Biochemist: What is the target, and where does the binder sit?

Structural biologist: It is a DUF6491 family protein from Simiduia. The binder, a 76-residue minibinder, lies along one of its strands and meets the neighboring loops and a helix. All structures and binding outcomes here are computational estimates, with no measurement behind them.

Biochemist: The target sequence is: MRAFKTLLLLLSLGCFLNQAHAESSSKPDYHFDELKSVSSIRASDVNGWGRINDQVLVTGRTASRKYILVLARPDHDLAFSTALGVTSNAGRVAVKFDEVYAGNSAIRVGNRIMMIYEVKGSAAMKQARALFELRDCESQKDADCSSFEKTVEDTTVPAPESKAQR

The starting binder is: MTIKELLEKLGFKPSENLRPIPPKDPSKAYFLIVREPDSDSPSNSVTLEIYKDENGEYKAKIIDTGEVYTLTEPFN

Here is the predicted structure of the unmutated complex.
């Protein structure tokens, strides 16, 4: 009985280690410290849409305030869709609760919103687009990303007035 | 009118495959954002707020103008 319990504990430890190594680390990680994340936006802030890539969308009422929506998974139909559906609850669109639907999608499963970044102004939007493009390049094996690294450097918003705390 | 008929009235050419997701809860809003296909302008779009009013009728509100239309079969 003691030897059997010890064997079960060793097996469960092994399973935990294997599970940690099996996590899906191969997908692009769209966490950016340079960008301001928010947990929700007002539903009235949803107006117009564009795409950065098949997993990342832009919406917003004004050029001075846009929101980037990072979806749970890529949807290749976004490049060919003319319509986009967005859910809301109690007047808000919330991270991990609300979903996006491509209007031309043959698959009628919602795509969960995993992150929302608030982006103020065209310079900040250029910086944001450059960050996503560099991250997409970095997710490719053996890609030369030096031109994207330069673009990120060239589009960085000057630190003294806005984002830097140092 | 249907959502497709409203979009055509507004000068958009909706895809024949357009299948908007109907709201499950009448207290929730569903936003349908439509871009004009083949447009040279990325700002050429319309956003419809689709909701069920107190009389049980479906409405589409054009966000930019505030105009409201009654939908008879908004999601078919």
């Amino acid at each position: 009985m003691r030897a059997f319990k010890t064997l079960l504990l060793l097996l469960s430890l092994g399973c935990f280690l294997n599970q940690a190594h099996a996590e899906s680390s191969s997908k692009p990680d769209y966490h950016f410290d340079e960008l301001k994340s928010v947990s929700s936006i007002r539903a009235s802030d949803v107006n117009g849409w564009g795409r950065i890539n098949d997993q990342v969308l832009v919406t917003g009422r004004t050029a001075s305030r846009k929101y980037i929506l990072v979806l749970a998974r890529p949807d290749h139909d976004l490049a060919f869709s003319t319509a986009l559906g967005v859910t809301s609850n109690a007047g808000r669109v919330a991270v991990k609760f609300d979903e996006v639907y491509a209007g031309n999608s043959a698959i009628r499963v919602g795509n969960r919103i995993m992150m929302i970044y608030e982006v103020k102004g065209s310079a900040a939007m250029k910086q944001a687009r450059a960050l996503f493009e560099l991250r997409d390049c970095e997710s490719q094996k053996d890609a030369d990303c030096s031109s994207f690294e330069k673009t990120v450097e060239d589009t960085t918003v000057p630190a003294p007035e806005s984002k830097a705390q140092r | 009118m249907t959502i497709k008929e409203l979009l055509e009235k507004l000068g958009f050419k909706p895809s024949e495959n357009l299948r908007p997701i109907p709201p499950k809860d009448p207290s929730k809003a569903y936003f349908l954002i439509v871009r004009e296909p083949d447009s040279d302008s990325p700002s050429n779009s319309v956003t419809l707020e689709i909701y069920k009013d107190e009389n049980g009728e479906y409405k589409a509100k054009i966000i930019d103008t505030g105009e409201v239309y009654t939908l008879t079969e908004p999601f078919n």

What comes of the binder replacements p.Leu18Phe + p.Ile33Thr?

Structural biologist: Predicted binding is about the same, so the start remains the working design. Loop residue Phe18 rests on target Ala83. In the binder's first strand, Thr33 gives up isoleucine's packing against target Val46 but hydrogen-bonds to the Gly48 backbone, perhaps an even trade.

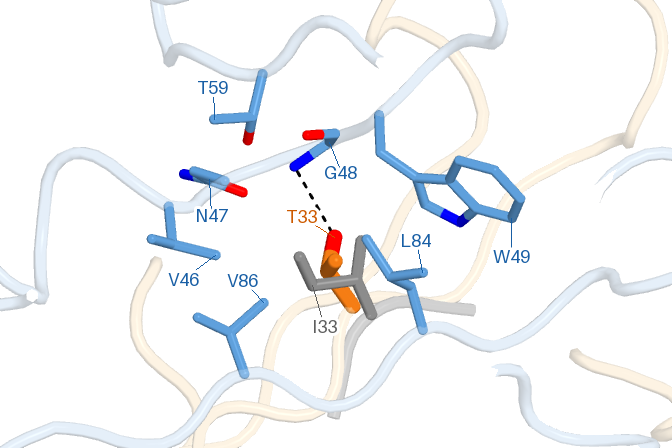
Binder p.Ile33Thr, old side chain gray and new orange, with target residues including Val46, Gly48 and Trp49 in blue. Only one of the repeated predictions is pictured each time, with dashes for its possible hydrogen bonds; the text follows the consensus of the predictions, so the two can differ.

Biochemist: And p.Arg35Leu + p.Ile63Met?

Structural biologist: Predicted binding hardly moves, and neither is kept. Like arginine, Leu35 lies against target Trp49 and pairs its backbone with Thr82, suggesting that charge is dispensable here. Binder loop position 63 has no lasting contact with either side chain.

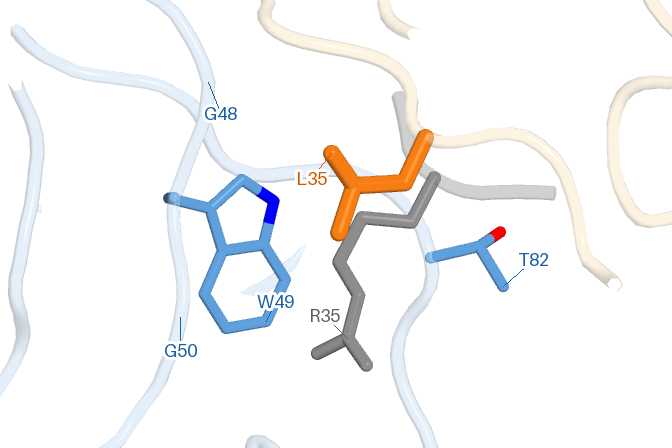
Binder p.Arg35Leu beside target Trp49 and Thr82.

Biochemist: How does p.Arg19Leu + p.Phe31Leu fare?

Structural biologist: Predicted binding is stronger, and this becomes the working design. Leu19 removes a positive loop charge near target Arg108, though a backbone hydrogen bond to Gly103 goes too. On the first strand, Phe31 packed against target Ala43, whereas Leu31 also reaches Val46 and Val86. Less repulsion or a snugger hydrophobic fit could each be responsible.

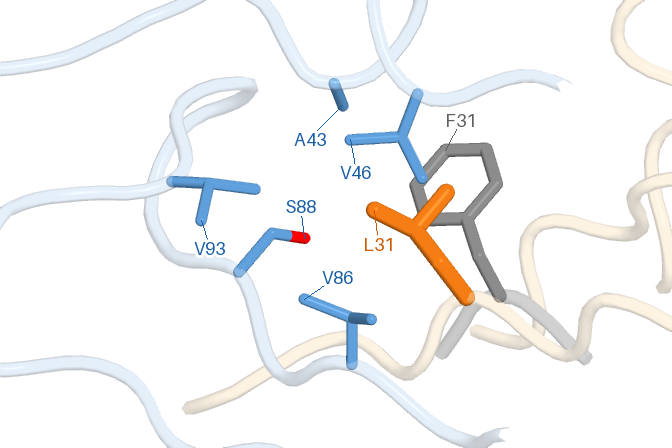
Binder p.Phe31Leu with target Ala43, Val46 and Val86.

Biochemist: What about p.Arg35Lys?

Structural biologist: It leaves predicted binding essentially level and is set aside. Lysine preserves the packing against target Trp49 and Thr82 and the backbone pairing, plausibly because it has a long aliphatic stem like arginine's.

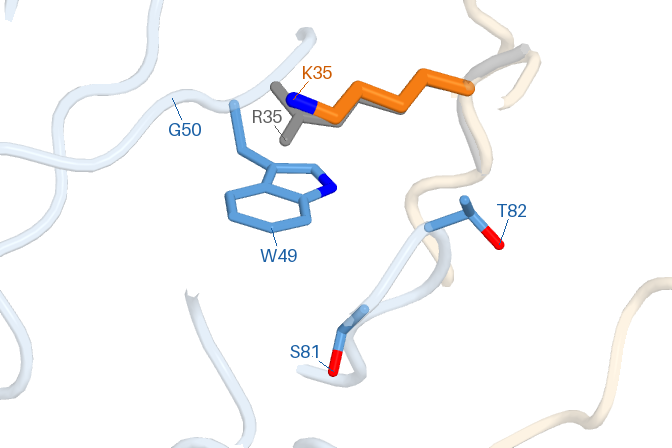
Binder p.Arg35Lys near target Trp49 and Thr82.

Biochemist: What does p.Ala29Tyr do?

Structural biologist: There is no appreciable change in predicted binding, so alanine stays. This first-strand position pairs with target Ser88 through its backbone. Tyr29 adds further backbone hydrogen bonding there, but its ring finds no partner.

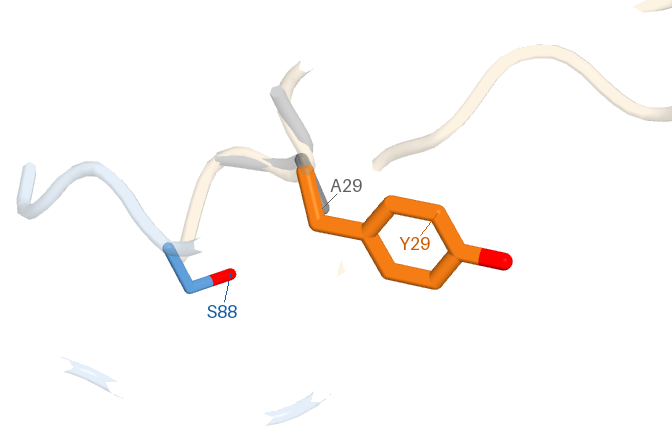
Binder p.Ala29Tyr opposite target Ser88.

Biochemist: And p.Leu32Ile + p.Glu49Asp?

Structural biologist: Predicted binding is similar, and the working design stands. Before and after, binder position 32 only grazes target Leu84, while position 49, on the binder's second strand, just brushes target Ala43 and Ser88.

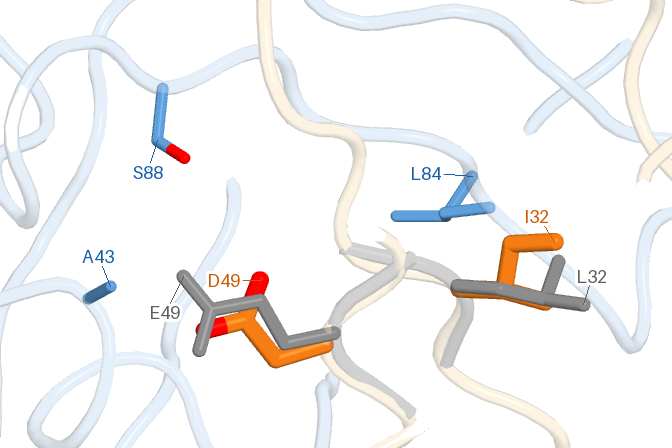
Binder p.Leu32Ile + p.Glu49Asp with target Ala43, Leu84 and Ser88.

Biochemist: What happens with p.Ala29His + p.Leu31Lys?

Structural biologist: Predicted binding is weaker, so both are dropped. His29 retains the backbone pairing. Lys31 hydrogen-bonds to the backbone of target Ala43 but loses leucine's packing against Val86. A charge may suit that hydrophobic patch poorly, although this trial cannot separate the replacements.

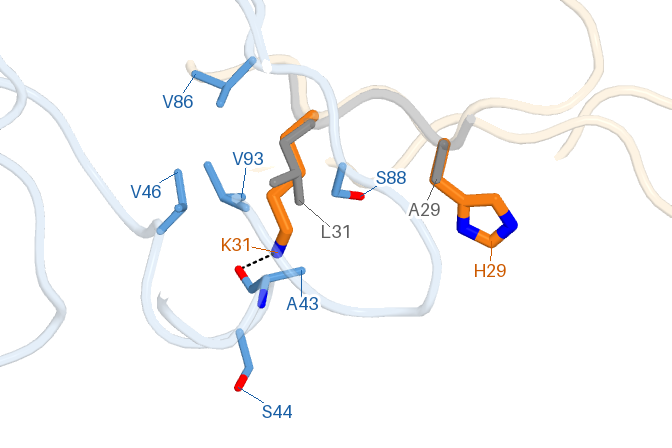
Binder p.Ala29His + p.Leu31Lys near target Ala43, Val46, Val86 and Ser88.

Biochemist: How about p.Ser27Gly + p.Pro42Met?

Structural biologist: Predicted binding is much stronger, and both loop replacements join the working design. Ser27 scarcely reached target Asn89; Gly27 forms a backbone hydrogen bond with target Ala90, possibly helped by glycine's flexibility. Pro42 only skimmed target Lys66, whereas the long, pliable Met42 settles against target Gly48, Trp49, Val58, Thr59 and Lys66. Both look useful, but neither is tested alone.

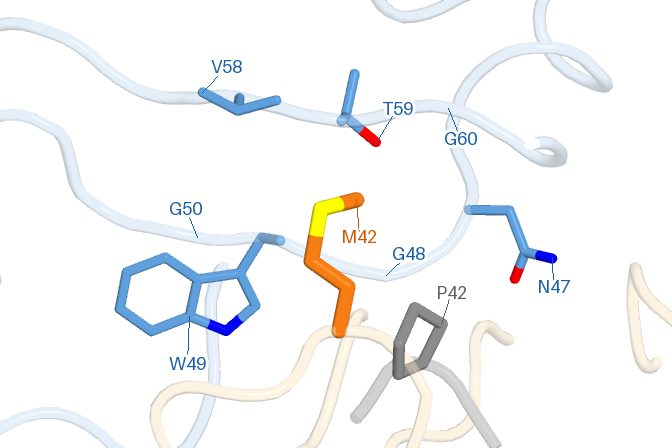
Binder p.Pro42Met with target Gly48, Trp49, Val58 and Thr59.

Biochemist: What follows from p.Lys13Asp?

Structural biologist: Stronger predicted binding, so it is carried forward. Neither residue at this loop position holds a contact with the target. Elsewhere, binder Asn17 gains a backbone hydrogen bond with target Gly103 and binder Tyr30 meets target Tyr101, while binder Ile63 loses contacts. The effect may be indirect; the contacts do not settle its cause.

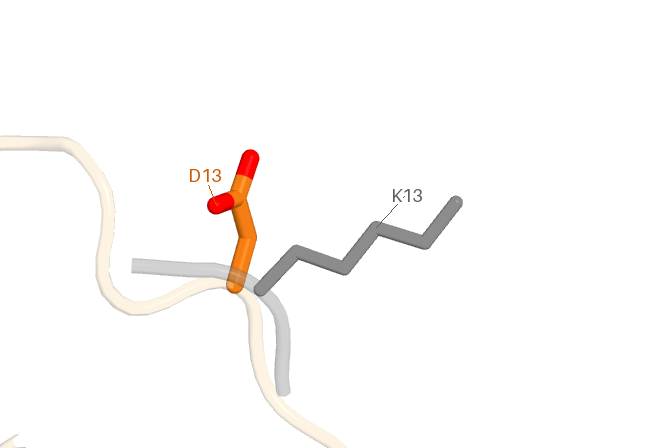
Binder p.Lys13Asp, with no target residue near enough to draw.

Biochemist: And p.Thr47Arg?

Structural biologist: Predicted binding is far weaker, and threonine stays. On the second strand, it lightly touched target Val46, Asn47 and Gly48. Arginine hydrogen-bonds to the target backbone at Ser44 and Val46, but brings positive charge near target Arg61. Binder Asp64 also loses its salt bridge to that arginine and its hydrogen bond to target Asn47. Those costs probably outweigh the new bonds.

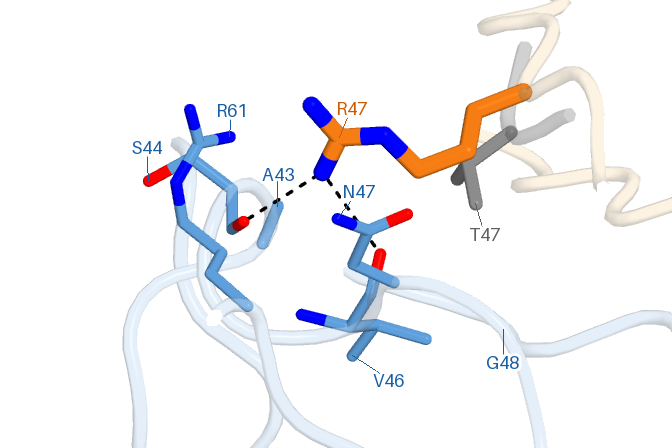
Binder p.Thr47Arg among target Ser44, Val46, Asn47 and Arg61.

Biochemist: Where does p.Ala29Leu + p.Glu49Gln lead?

Structural biologist: To weaker predicted binding, so the pair is discarded. Leu29 still pairs with target Ser88, and Gln49 remains at the fringe, near target Ala43. Binder Tyr30 shifts from target Tyr101 to Val86, but no clear cause emerges.

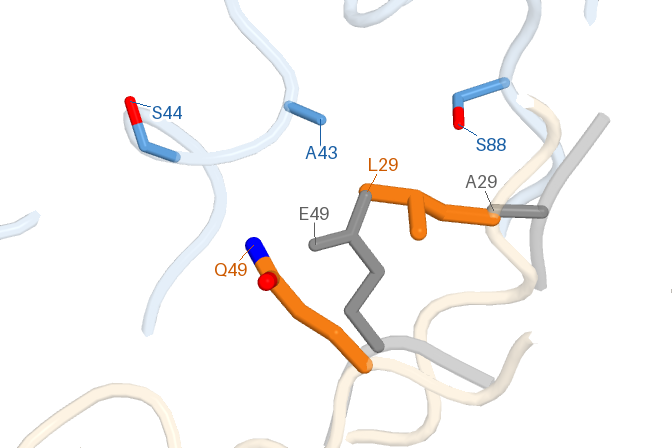
Binder p.Ala29Leu + p.Glu49Gln with target Ala43, Ser44 and Ser88.

Biochemist: What about p.Glu49Asp alone?

Structural biologist: Predicted binding is weaker, and glutamate is retained. Either side chain hardly meets target Ala43, but binder Tyr30 leaves target Tyr101, and binder Asp64 loses its salt bridge. The same replacement made little difference alongside p.Leu32Ile in an earlier design, so context seems to matter.

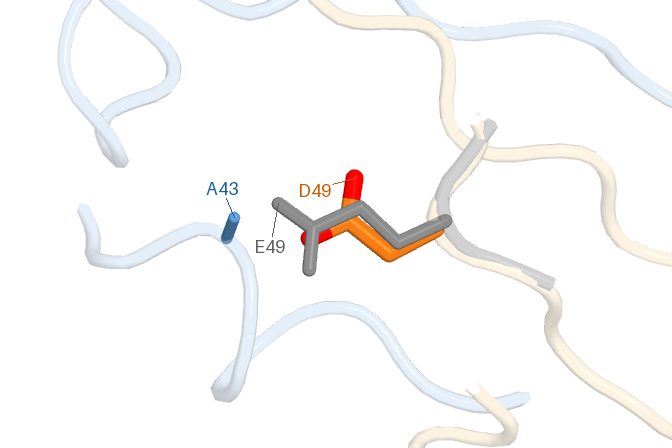
Binder p.Glu49Asp near target Ala43.

Biochemist: How does p.Leu32Ile + p.Ile33Glu turn out?

Structural biologist: The pair makes predicted binding much weaker and is not kept. Binder position 32 stays peripheral. Glu33 hydrogen-bonds to the target backbone at Gly48 and Trp49 but forfeits packing against Val46 and Leu84. Burying a carboxylate there is the likely cost, since uncharged threonine was tolerated, though no trial isolates it.

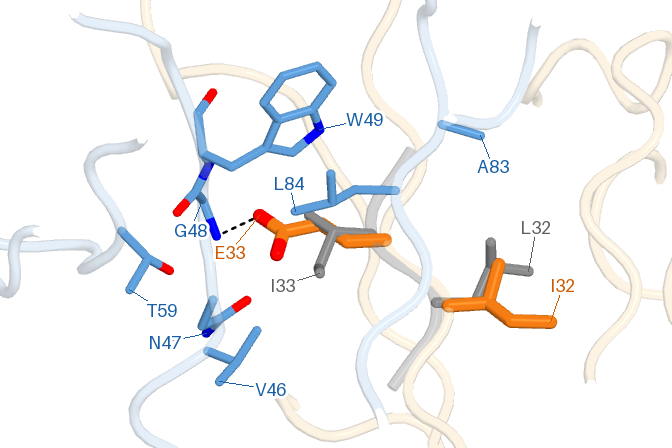
Binder p.Leu32Ile + p.Ile33Glu beside target Val46, Gly48, Trp49 and Leu84.

Biochemist: And p.Ala29Lys + p.Tyr30Leu?

Structural biologist: Predicted binding comes out weaker, so neither stays. Lys29 maintains the pairing with target Ser88. Leu30 keeps target Gly85 and picks up Val86, but loses the aromatic neighbor Tyr101. That loss or the added charge could contribute.

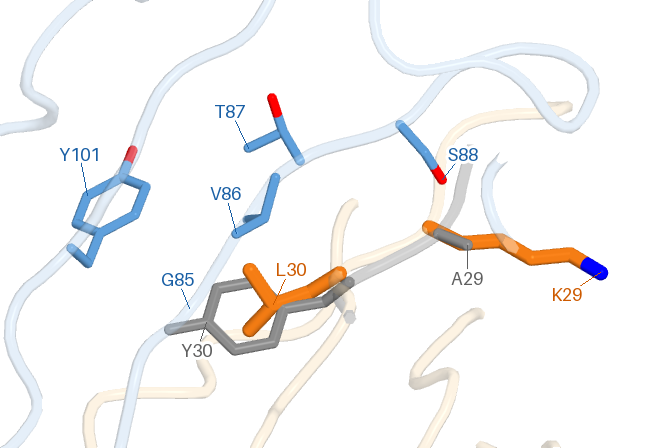
Binder p.Ala29Lys + p.Tyr30Leu with target Gly85, Val86, Ser88 and Tyr101.

Biochemist: What does p.Glu16Asn + p.Asn17Gln give?

Structural biologist: Weaker predicted binding, and the loop is left as it was. Glu16 lay against target Ser81, Thr82, Ala83, Gly103 and Asn104, hydrogen-bonding to Thr82 and Ala83. The shorter Asn16 sustains none of that, and Gln17 loses the backbone bond to target Gly103. Together they appear to unmoor the loop.

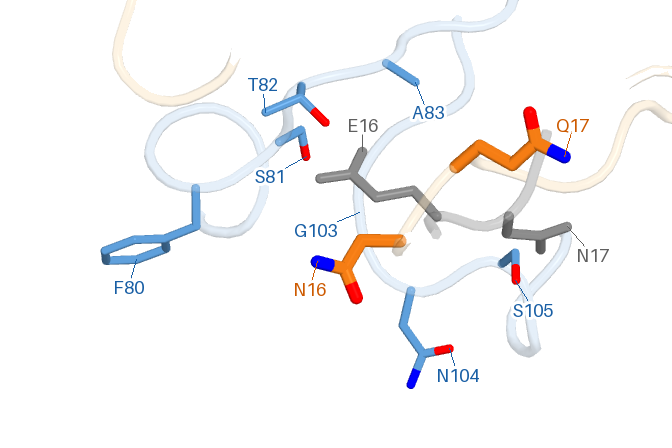
Binder p.Glu16Asn + p.Asn17Gln near target Thr82, Ala83 and Gly103.

Biochemist: What about p.Ala29Arg?

Structural biologist: Predicted binding is far weaker, so alanine remains. Pairing with target Ser88 persists, although binder Ile21 parts from target Tyr101. Tyrosine's earlier tolerance points to charge more than bulk, but the contacts do not explain so large a drop.

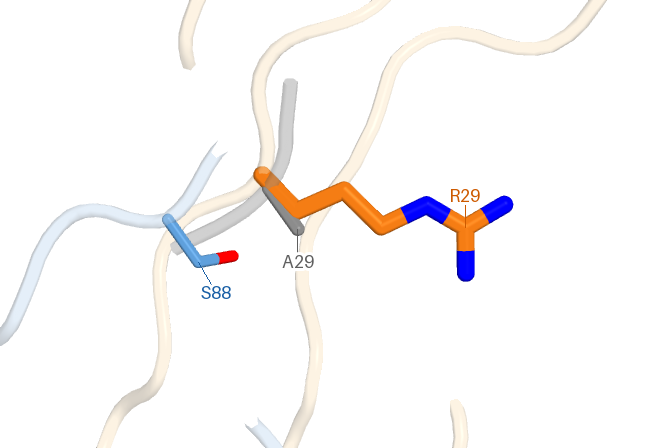
Binder p.Ala29Arg opposite target Ser88.

Biochemist: And p.Pro20Arg + p.Leu31Val?

Structural biologist: Here predicted binding is much weaker, and both are dropped. Arg20 loses proline's packing against target Tyr101, and binder Ile21 lets go of that ring too. The shorter Val31 keeps target Val46 but no longer packs against Ala43, Val86 or Ser88. Either loss of packing could matter.

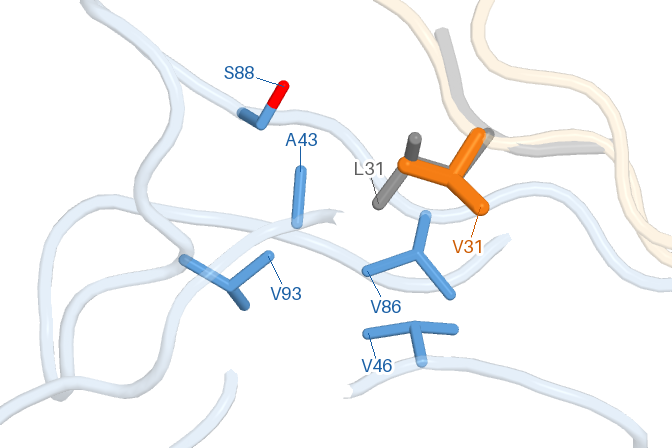
Binder p.Leu31Val with target Ala43, Val46, Val86 and Ser88.

Biochemist: Which design is best overall?

Structural biologist: The one carrying p.Lys13Asp + p.Arg19Leu + p.Ser27Gly + p.Phe31Leu + p.Pro42Met. Its predicted binding is much stronger than the start's, and its interface is modelled with confidence.

Its sequence is: MTIKELLEKLGFDPSENLLPIPPKDPGKAYLLIVREPDSDSMSNSVTLEIYKDENGEYKAKIIDTGEVYTLTEPFN

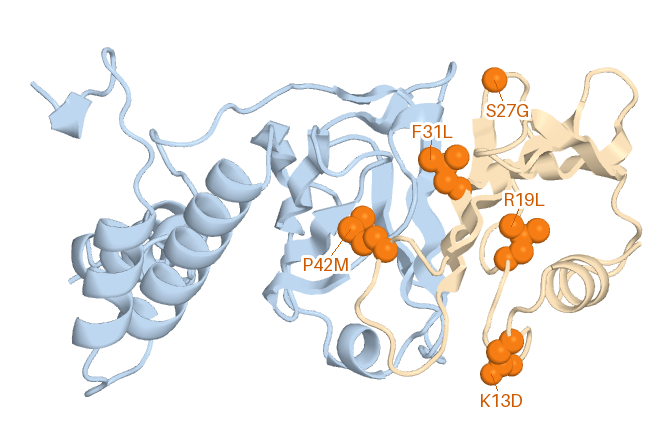
The final complex, target pale blue and binder pale orange, with side chains that differ from the start as orange spheres.

Biochemist: So what does this target want from a binder?

Structural biologist: The predictions favor a binder backbone that pairs at positions 27, 29, 31, 33 and 35 with target Ala90, Ser88, Val86, Leu84 and Thr82. Along it, the aliphatic Leu31 and Ile33 cover the patch around target Val46, alanine suffices at 29, and 35 accepts arginine, lysine or leucine. They also favor binder Gly27 together with a long hydrophobic Met42 against target Trp49 and Val58.

Around that core, binder Pro20, Ile21 and Tyr30 offer nonpolar surfaces to target Tyr101, binder Glu16 hydrogen-bonds to target Thr82 and Ala83, and binder Asp64 complements target Arg61. Binder Asp13 and Glu49 are preferred for less obvious reasons.

The predictions argue against arginine at binder positions 29 and 47. More tentatively, since the evidence comes from paired replacements, they disfavor charge at 31 or 33, shorter side chains at 16 or 31, positive charge near target Arg108, and uncovering target Tyr101.